User: A tryptophan sits in a loop of this target, a bacterial DUF4240 domain-containing protein, with glutamates on either side. How does a nanobody meet such a site?

The target: MTEQQFWEMLEQLDWTHEGDDGRVVQPVVQTLARLPDEEIFEFDNILARKLHELDSRELVQKHYEKREKFSEDRFLYNRCVAVVNGREYYEAILARREKLDPDLGFEAILYVAEDAWDQKHPDKAGEYPHVPEPDYESGSNTALRESVKQNSTVPSLTVFLRRLFRRGDNKRKK

The starting nanobody: QVQLQESGGGLVQPGGSLRLSCAASGTDIRYHRLGWYRQAPGKERELVASITASGKTQYAESVEGRFTISRDNVKNTLYLQMNSLKPEDTAMYYCRDFPRGSWGQGTQVTVSS

Computed backbone of the complex, before any changes:
């Protein structure tokens, strides 16, 4: 899968279901489930790369400029908004020509590749075999954060724990 | 503050046409996905049409072939050309700026003989 194909696939998001992020992403899940596993994994990697490129000190400061608390998860979900609103919006945010709204989030995009894989392999549901690269968790881009990485967790372990805790909540957000 | 101002609604006979406008201020729509939604009395708000920054469009099945969404990034304005209007198109029409999660106050379209 190329980056151009990634952005074209995100144009399949079904905004007729706005307010229900799980339904908004379903056309993308269904399309990916018809593709080879390698394409599902590469979609996941491209998504991770796009989120990783937004993990910068500048965007963190703008996101929390007037907030009392920084939340790594909220910042991640906020970066997801930049991706789901299309390439032009994403590139404008990256180039600092546009502002990301800190009050918005779109967590559901993080699970699309796994959901597609589960749909394609129902006998192995819950056993998604891929860890996206690079790490997209907030703070993992030490170059753009301009900091030495001082982490108590391995990046791939952090992504694994996020997915594990999602399942421990009994069901995915609708 | 982001503001969206819809205009161009009104009363029209079946088979008639209207052109809705949505002027945006406090935001630059150039890079934004935009949409038109409508809400009829007693019904939920529904997507009528959307347009990406690159110009790719999506339409509700009920309006496809009759309505055309367009944008003018220089004027910072979204449009909806509505042709072959039917009584079931009667609703309050709202503009949406997707990356901002913003709604306008709406413009009423009434299709009645």
């Amino acid at each position: 899968m190329t980056e151009q194909q990634f952005w074209e696939m995100l144009e399949q998001l079904d905004w007729t279901h706005e307010g229900d992020d799980g339904r908004v992403v379903q056309p993308v899940v269904q399309t990916l489930a018809r593709l080879p596993d390698e394409e599902i994994f590469e979609f996941d990697n491209i998504l991770a790369r796009k989120l990783h490129e937004l993990d910068s000190r500048e965007l963190v400061q703008k996101h929390y400029e007037k907030r009392e608390k920084f939340s790594e998860d909220r910042f991640l979900y906020n970066r997801c908004v930049a991706v789901v609103n299309g390439r032009e919006y994403y590139e404008a945010i990256l180039a600092r020509r546009e502002k990301l709204d800190p009050d918005l989030g779109f967590e559901a995009i993080l699970y699309v590749a796994e959901d597609a894989w589960d749909q394609k392999h129902p006998d192995k549901a819950g056993e998604y075999p891929h860890v996206p690269e690079p790490d997209y968790e907030s703070g993992s881009n030490t170059a753009l954060r301009e900091s030495v990485k001082q982490n108590s967790t391995v990046p791939s372990l952090t992504v694994f724990l996020r997915r594990l805790f999602r399942r421990g909540d009994n069901k995915r957000k609708k | 503050q982001v503001q969206l101002q819809e205009s161009g609604g009104g009363l029209v006979q079946p088979g008639g046409s209207l052109r809705l406008s949505c002027a945006a201020s406090g935001t630059d729509i150039r890079y934004h996905r935009l949409g038109w939604y409508r809400q009829a009395p007693g019904k939920e708000r529904e997507l009528v049409a959307s347009i990406t920054a690159s110009g790719k469009t999506q339409y509700a099945e009920s309006v496809e072939g009759r309505f055309t969404i367009s944008r003018d990034n220089v004027k910072n304005t979204l449009y909806l050309q509505m042709n072959s209007l039917k009584p079931e198109d009667t609703a309050m029409y709202y503009c949406r700026d997707f990356p901002r999660g913003s709604w306008g106050q709406g413009t009423q379209v009434t299709v009645s003989s």

Model: Structures and binding effects here are model predictions, so experiments might show something different. Numbering runs sequentially along each chain, without an antibody scheme.

The tryptophan is the target's W15, and the binder's R33, L47 and F98 gather against it. Nearby, binder K56 pairs with target E11, and binder R96 with target E18. The binder's CDR1 and CDR3 also reach the target's helix at N85, E88 and Y89, and its loop at E98 and K99. Each design is compared with its parent, the best so far.

User: What about K56->Y with R100->K? K56, in CDR2, forms a salt bridge with target E11. R100, in CDR3, forms one with target E98, and both touches K99 and hydrogen-bonds to its backbone.

Model: This design ranks worse. K100 keeps the polar interactions but loses the close fit against K99, while Y56 touches E11 without a charge to pair with it. Either could be responsible.

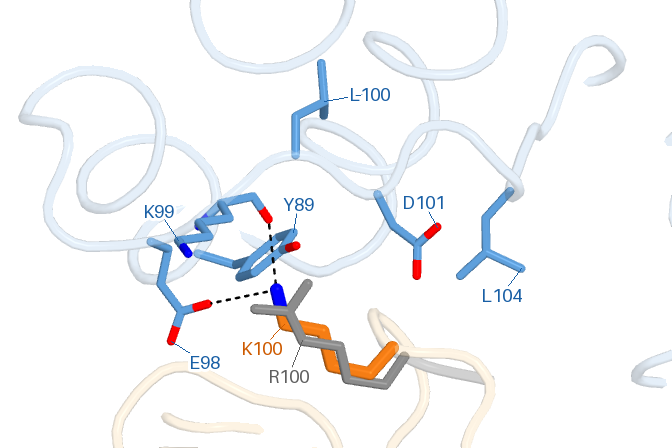
R100->K near target E98 and K99, with the old side chain gray, the new one orange and target residues blue. Each close-up shows one of several predicted models, with close polar atoms joined by dashes; only those that persist from model to model count as bonds in the text.

User: And A53->M, K56->E, P99->S and R100->Y together? A53 in CDR2 rests on target E88, P99 in CDR3 lies against target N85 and Y89, and the other two make those salt bridges.

Model: The set is predicted to be very harmful. No reliable binding arrangement emerges. Placing a glutamate near target E11 may cause repulsion, but no edit can be singled out.

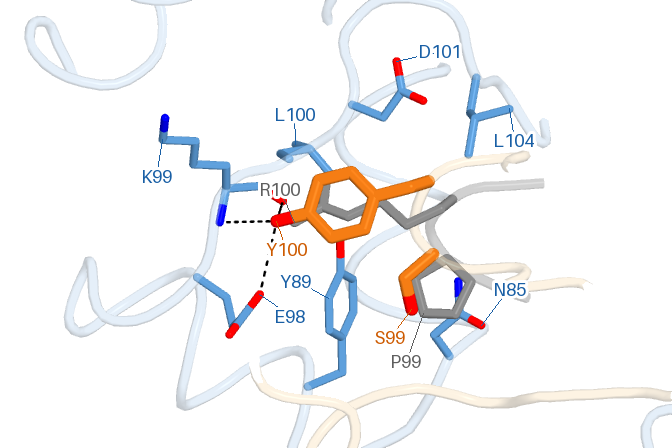
R100->Y and P99->S near target N85, Y89 and E98.

User: F98, in CDR3, lies against the target's W15. What does F98->L do alone?

Model: It ranks far worse. L98 only grazes target E18 and N85, and binder K56 loses its salt bridge. In this parent, the smaller side chain probably leaves W15 poorly covered.

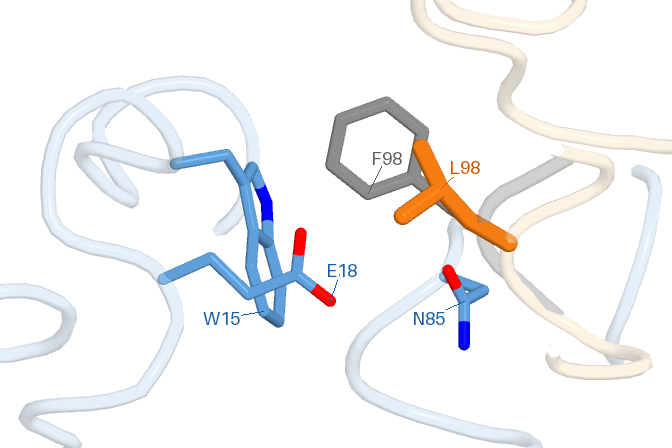
F98->L near target W15, E18 and N85.

User: How about F98->M and P99->D, replacing the contacts with target W15 and with N85 and Y89?

Model: Again the design ranks far worse, and its placement on the target is uncertain. Swapping a rigid proline for a charge on an acidic surface could be costly, as could losing the aromatic ring.

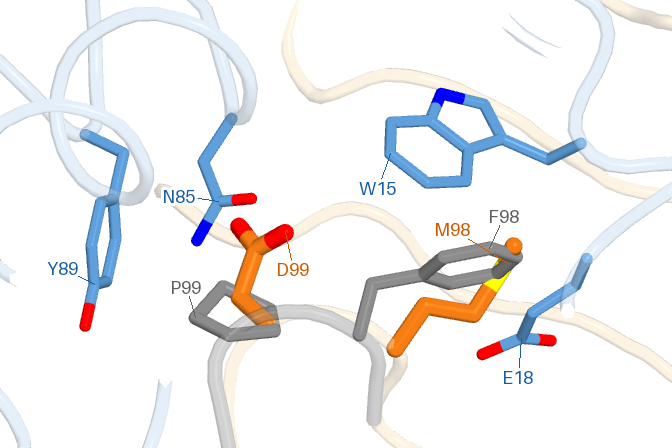
P99->D and F98->M near target W15, N85 and Y89.

User: Y31, in CDR1, touches target E88 and A92 and makes a backbone hydrogen bond with Y89. R96, in CDR3, pairs with target E18. What follows from Y31->L and R96->K?

Model: Together they are predicted to be very harmful. Lysine preserves the charge, but without a dependable model of the complex, the cause stays open.

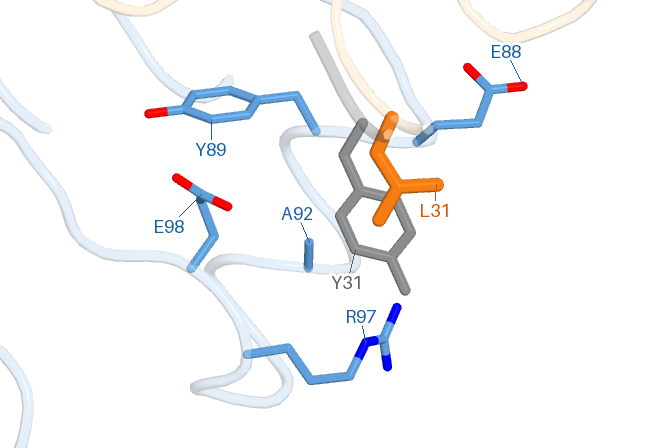
Y31->L near target E88, Y89 and A92.

User: Next come H32->N and F98->Y. H32, in CDR1, touches target Y89 and E98 and hydrogen-bonds to the latter, while F98 covers target W15.

Model: The pair ranks far worse. N32 hardly reaches its partners, and Y98 meets target E18 instead of W15. Binder T27 gains a hydrogen bond to target E98, but K56 loses its salt bridge. Loosening both ends of the site probably outweighs the gain.

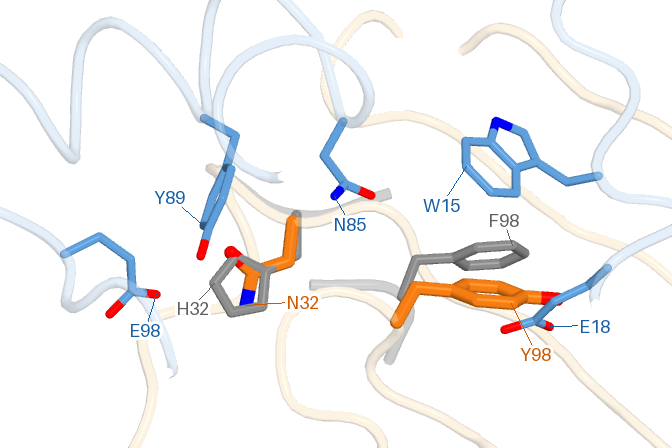
F98->Y and H32->N near target W15, E18, Y89 and E98.

User: What does R100->Y do by itself, given the arginine's bonds to target E98 and K99?

Model: It ranks worse. The tyrosine touches and hydrogen-bonds to E98, but the salt bridge and backbone bond disappear. Here a neutral donor seems an incomplete substitute.

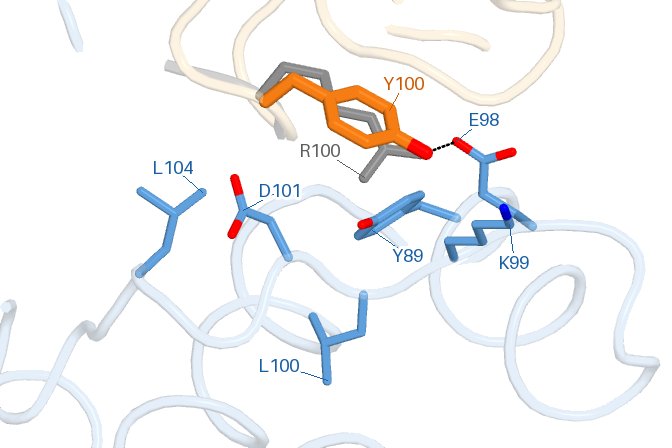
R100->Y near target E98 and K99.

User: T52, in CDR2, has no consistent contact with the target. What happens with T52->N?

Model: The edit is predicted to be helpful, and this design becomes the parent. N52 hydrogen-bonds to target E11. Binder R33 leaves W15 to form a salt bridge with E11, which K56 releases. The amide likely reaches a carboxylate that the shorter threonine does not.

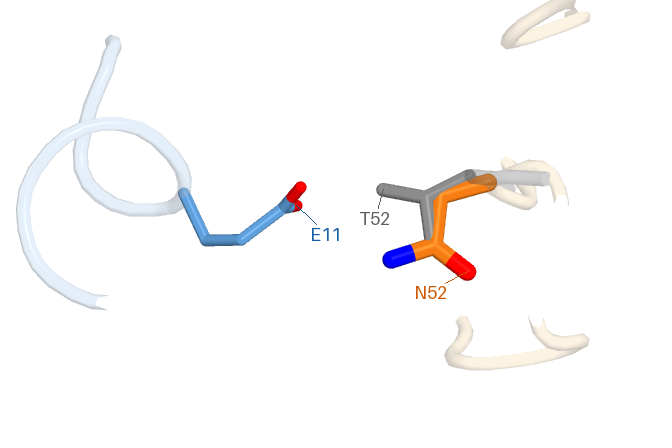
T52->N beside target E11.

User: Now take R30->K, N52->T, R100->L and G101->N. R30 in CDR1 has no stable contact, N52 bonds to target E11, R100 to target E98 and K99, and G101 in CDR3 brushes target L104.

Model: This combination ranks worse. N101 settles against L104 and K30 stays uninvolved, but T52 and L100 make only faint contacts, and binder R33 swings from E11 to target W15 and N85. The lost polar bonds probably cost more than the new packing returns.

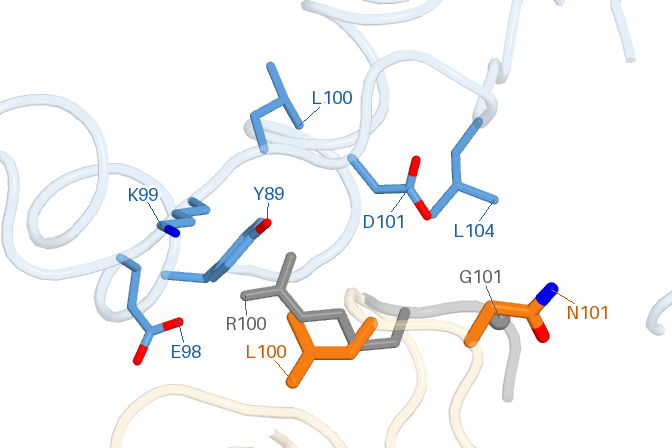
R100->L and G101->N near target E98, K99 and L104.

User: F98 still rests on target W15 in this parent. How does F98->L fare here?

Model: It is predicted to be very harmful. Leucine does reach W15, but framework residue Y37 loses its hold on target E18 and the W15 backbone. The surroundings may be resettling, though the contacts hardly explain so large a drop.

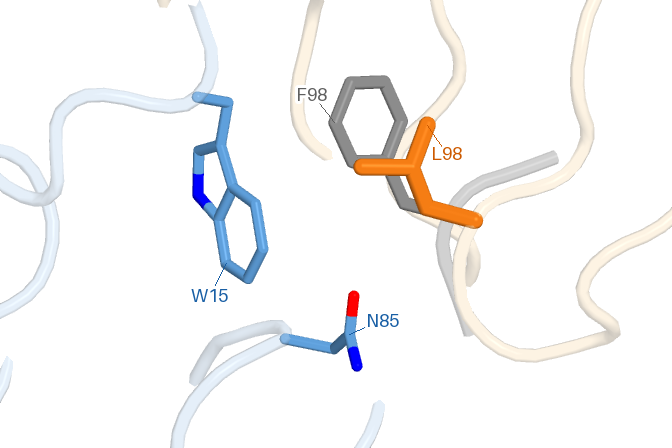
F98->L near target W15 and N85.

User: And R100->Y in this parent, where the arginine bonds to target E98 and the K99 backbone?

Model: It ranks far worse. Y100 hydrogen-bonds to both, but without the salt bridge. Farther away, binder Y37 and Q58 lose bonds to the target backbone at W15 and E11, suggesting that the effect spreads across the interface.

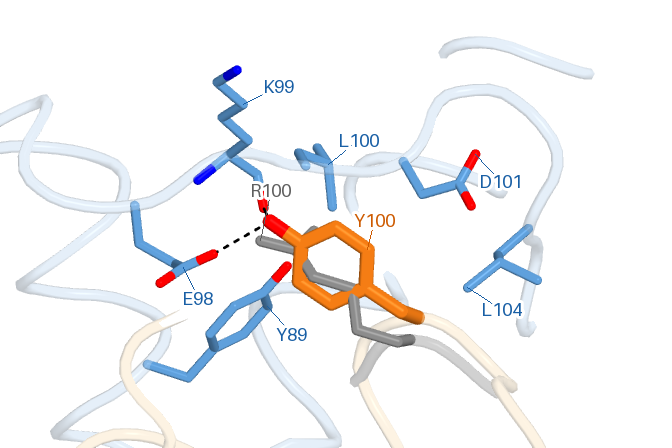
R100->Y beside target E98 and K99 in the N52 parent.

User: Suppose R100->Y comes with P99->N, also replacing the proline against target N85 and Y89?

Model: That design also ranks far worse. N99 keeps the proline's partners and Y100 bonds to target E98, while binder R33 and N52 both release target E11. Since the tyrosine alone is already predicted to be very harmful here, the asparagine's share is unclear.

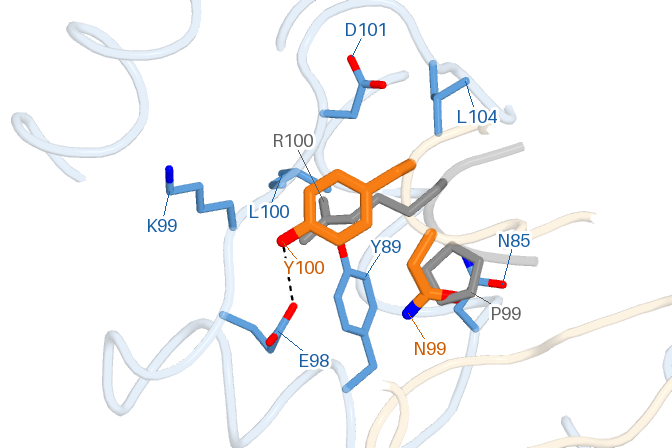
R100->Y and P99->N near target N85, Y89 and E98.

User: What about Y31->I, R33->M, R100->Y and G101->S? Y31 touches target E88, A92 and R97, and R33 in CDR1 pairs with target E11. R100 holds target E98 and K99, and G101 skims target L104.

Model: This design ranks better, and all four edits carry forward. M33 lies against W15, I31 against E88 and E98, Y100 hydrogen-bonds to E98, and S101 stays lightly on L104. Binder S54 gains a bond to E11, while Y37 trades its W15 backbone bond for one to target E18. A nonpolar neighbor plausibly suits the tryptophan, but no edit is isolated. The cost of Y100 apparently depends on context or is outweighed.

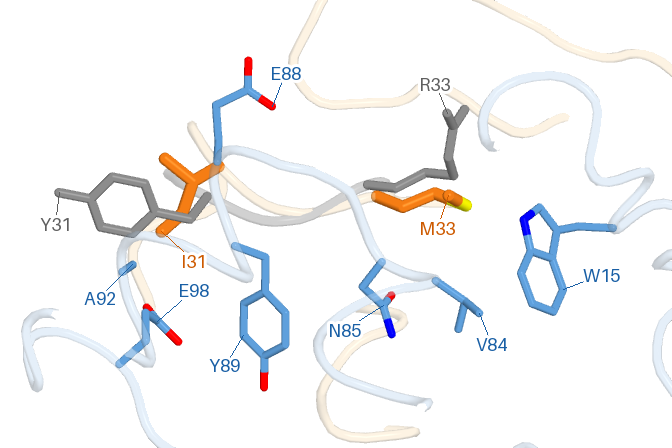
Y31->I and R33->M near target W15, E88 and E98.

User: Consider K56->Y, Y59->R, P99->V and Y100->N. K56 touches target E11, Y59 in CDR2 grazes target T16, P99 sits on target Y89, and Y100 bonds to target E98.

Model: These are predicted to be very harmful together. V99 contacts N85 and Y89, and R59 remains marginal. N100 loses E98, Y56 scarcely meets E11, and binder N52 and S54 lose their E11 bonds, with S54 turning to target E88. Letting go of E11 and E98 is a likely cause.

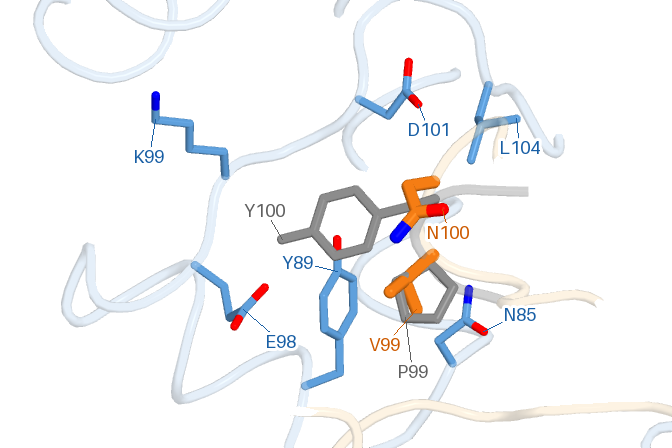
P99->V and Y100->N near target N85, Y89 and E98.

User: N52 hydrogen-bonds to target E11. What does the similarly shaped N52->D do?

Model: It ranks far worse. Aspartate replaces a hydrogen-bond donor with a negative charge beside E11, so repulsion is the likely reason. Binder S54 also loses its E11 bond, and H32 its packing against target E98.

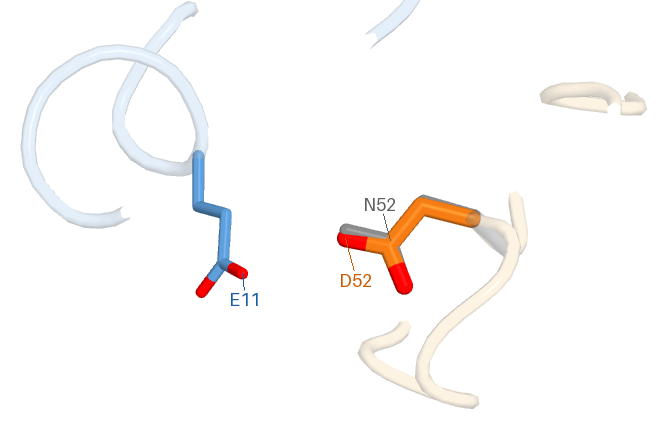
N52->D beside target E11.

User: M33 and F98 both lie against target W15. How do M33->L and F98->L fare together?

Model: The pair is predicted to be helpful and gives the new parent. L33 stays against W15, while L98 lightly touches target W15, E18, N85 and L104. Binder P99 regains target N85, though L47 and K56 lose packing against target T16 and E11. Since F98->L ranks far worse in parents carrying R33, a nonpolar residue at 33 may make the ring dispensable, although other positions differ too.

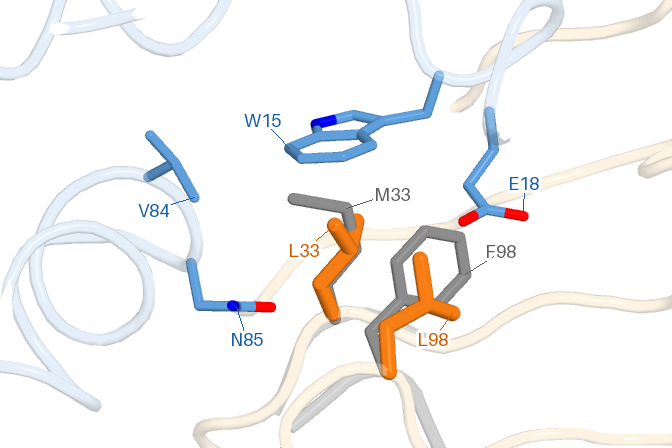
F98->L and M33->L near target W15, E18 and N85.

User: N52 now only brushes target E11. What about N52->Q?

Model: The design ranks far worse. Q52 touches E11 and bonds to its backbone, and binder L47 and K56 recover their packing. These added contacts do not explain the result, though the longer side chain may fit awkwardly.

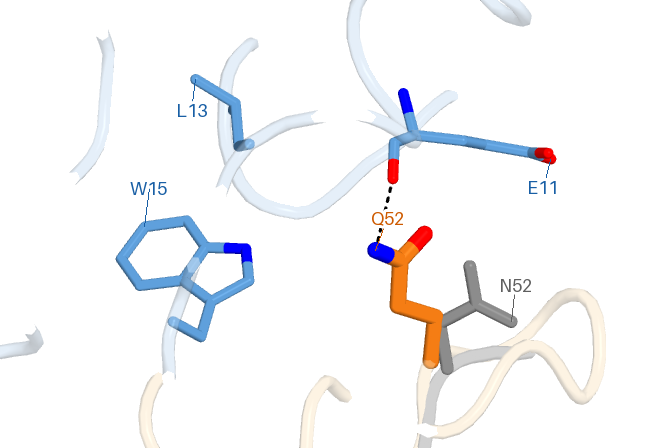
N52->Q near target E11, L13 and W15.

User: And L33->F with N52->Y, where L33 rests on target W15 and N52 is just within reach of target E11?

Model: They are predicted to be very harmful. F33 touches W15, and Y52 touches E11 and hydrogen-bonds to W15, but the binder shifts. Its T27 and I31 gain bonds to target E98 and Y89, while H32 loses E98 and Q58 loses the W15 backbone. The larger rings probably crowd the site.

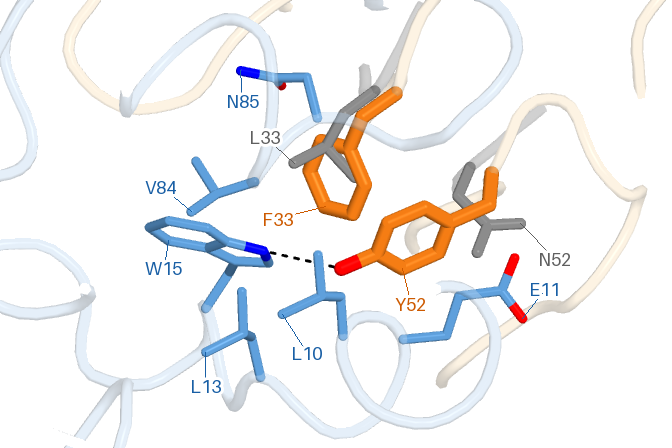
N52->Y and L33->F near target E11, W15 and N85.

User: Which design comes out best overall?

Model: The one carrying Y31->I, R33->L, T52->N, F98->L, R100->Y and G101->S. It ranks far better than the start, and its predicted interface is confident.

Its sequence: QVQLQESGGGLVQPGGSLRLSCAASGTDIRIHLLGWYRQAPGKERELVASINASGKTQYAESVEGRFTISRDNVKNTLYLQMNSLKPEDTAMYYCRDLPYSSWGQGTQVTVSS

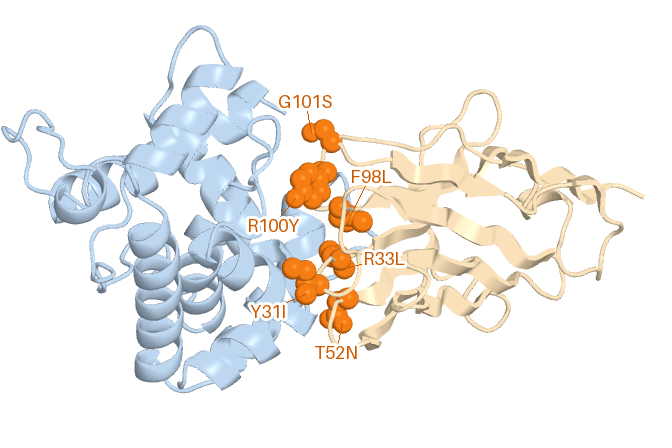
The final complex, with the target pale blue, the binder pale orange and side chains that differ from the start as orange spheres.

User: So what does this target want from a binder?

Model: The predictions favor nonpolar cover for target W15, from binder L33 and L47, with hydrogen bonds around it. Binder Y37 bonds to target E18, S54 to E11, and K56 and Q58 to the target backbone between E11 and W15. Asparagine is the favored residue tried at binder position 52, even though its final contact is light.

Across the site, binder I31 and A53 rest on target E88, and P99 on N85 and Y89. Binder H32 and Y100 donate hydrogen bonds toward target E98, and S101 bonds to target D101. Despite the acidic surface, neutral donors can evidently serve in place of salt bridges.

The predictions disfavor a negative charge or a longer side chain at binder position 52, and bulky rings at 33 and 52 together. Every design replacing H32, K56 or P99 ranks worse, though always alongside other edits. L98 and Y100 are favored only in combination, since each is predicted to be harmful when introduced alone into a parent carrying R33.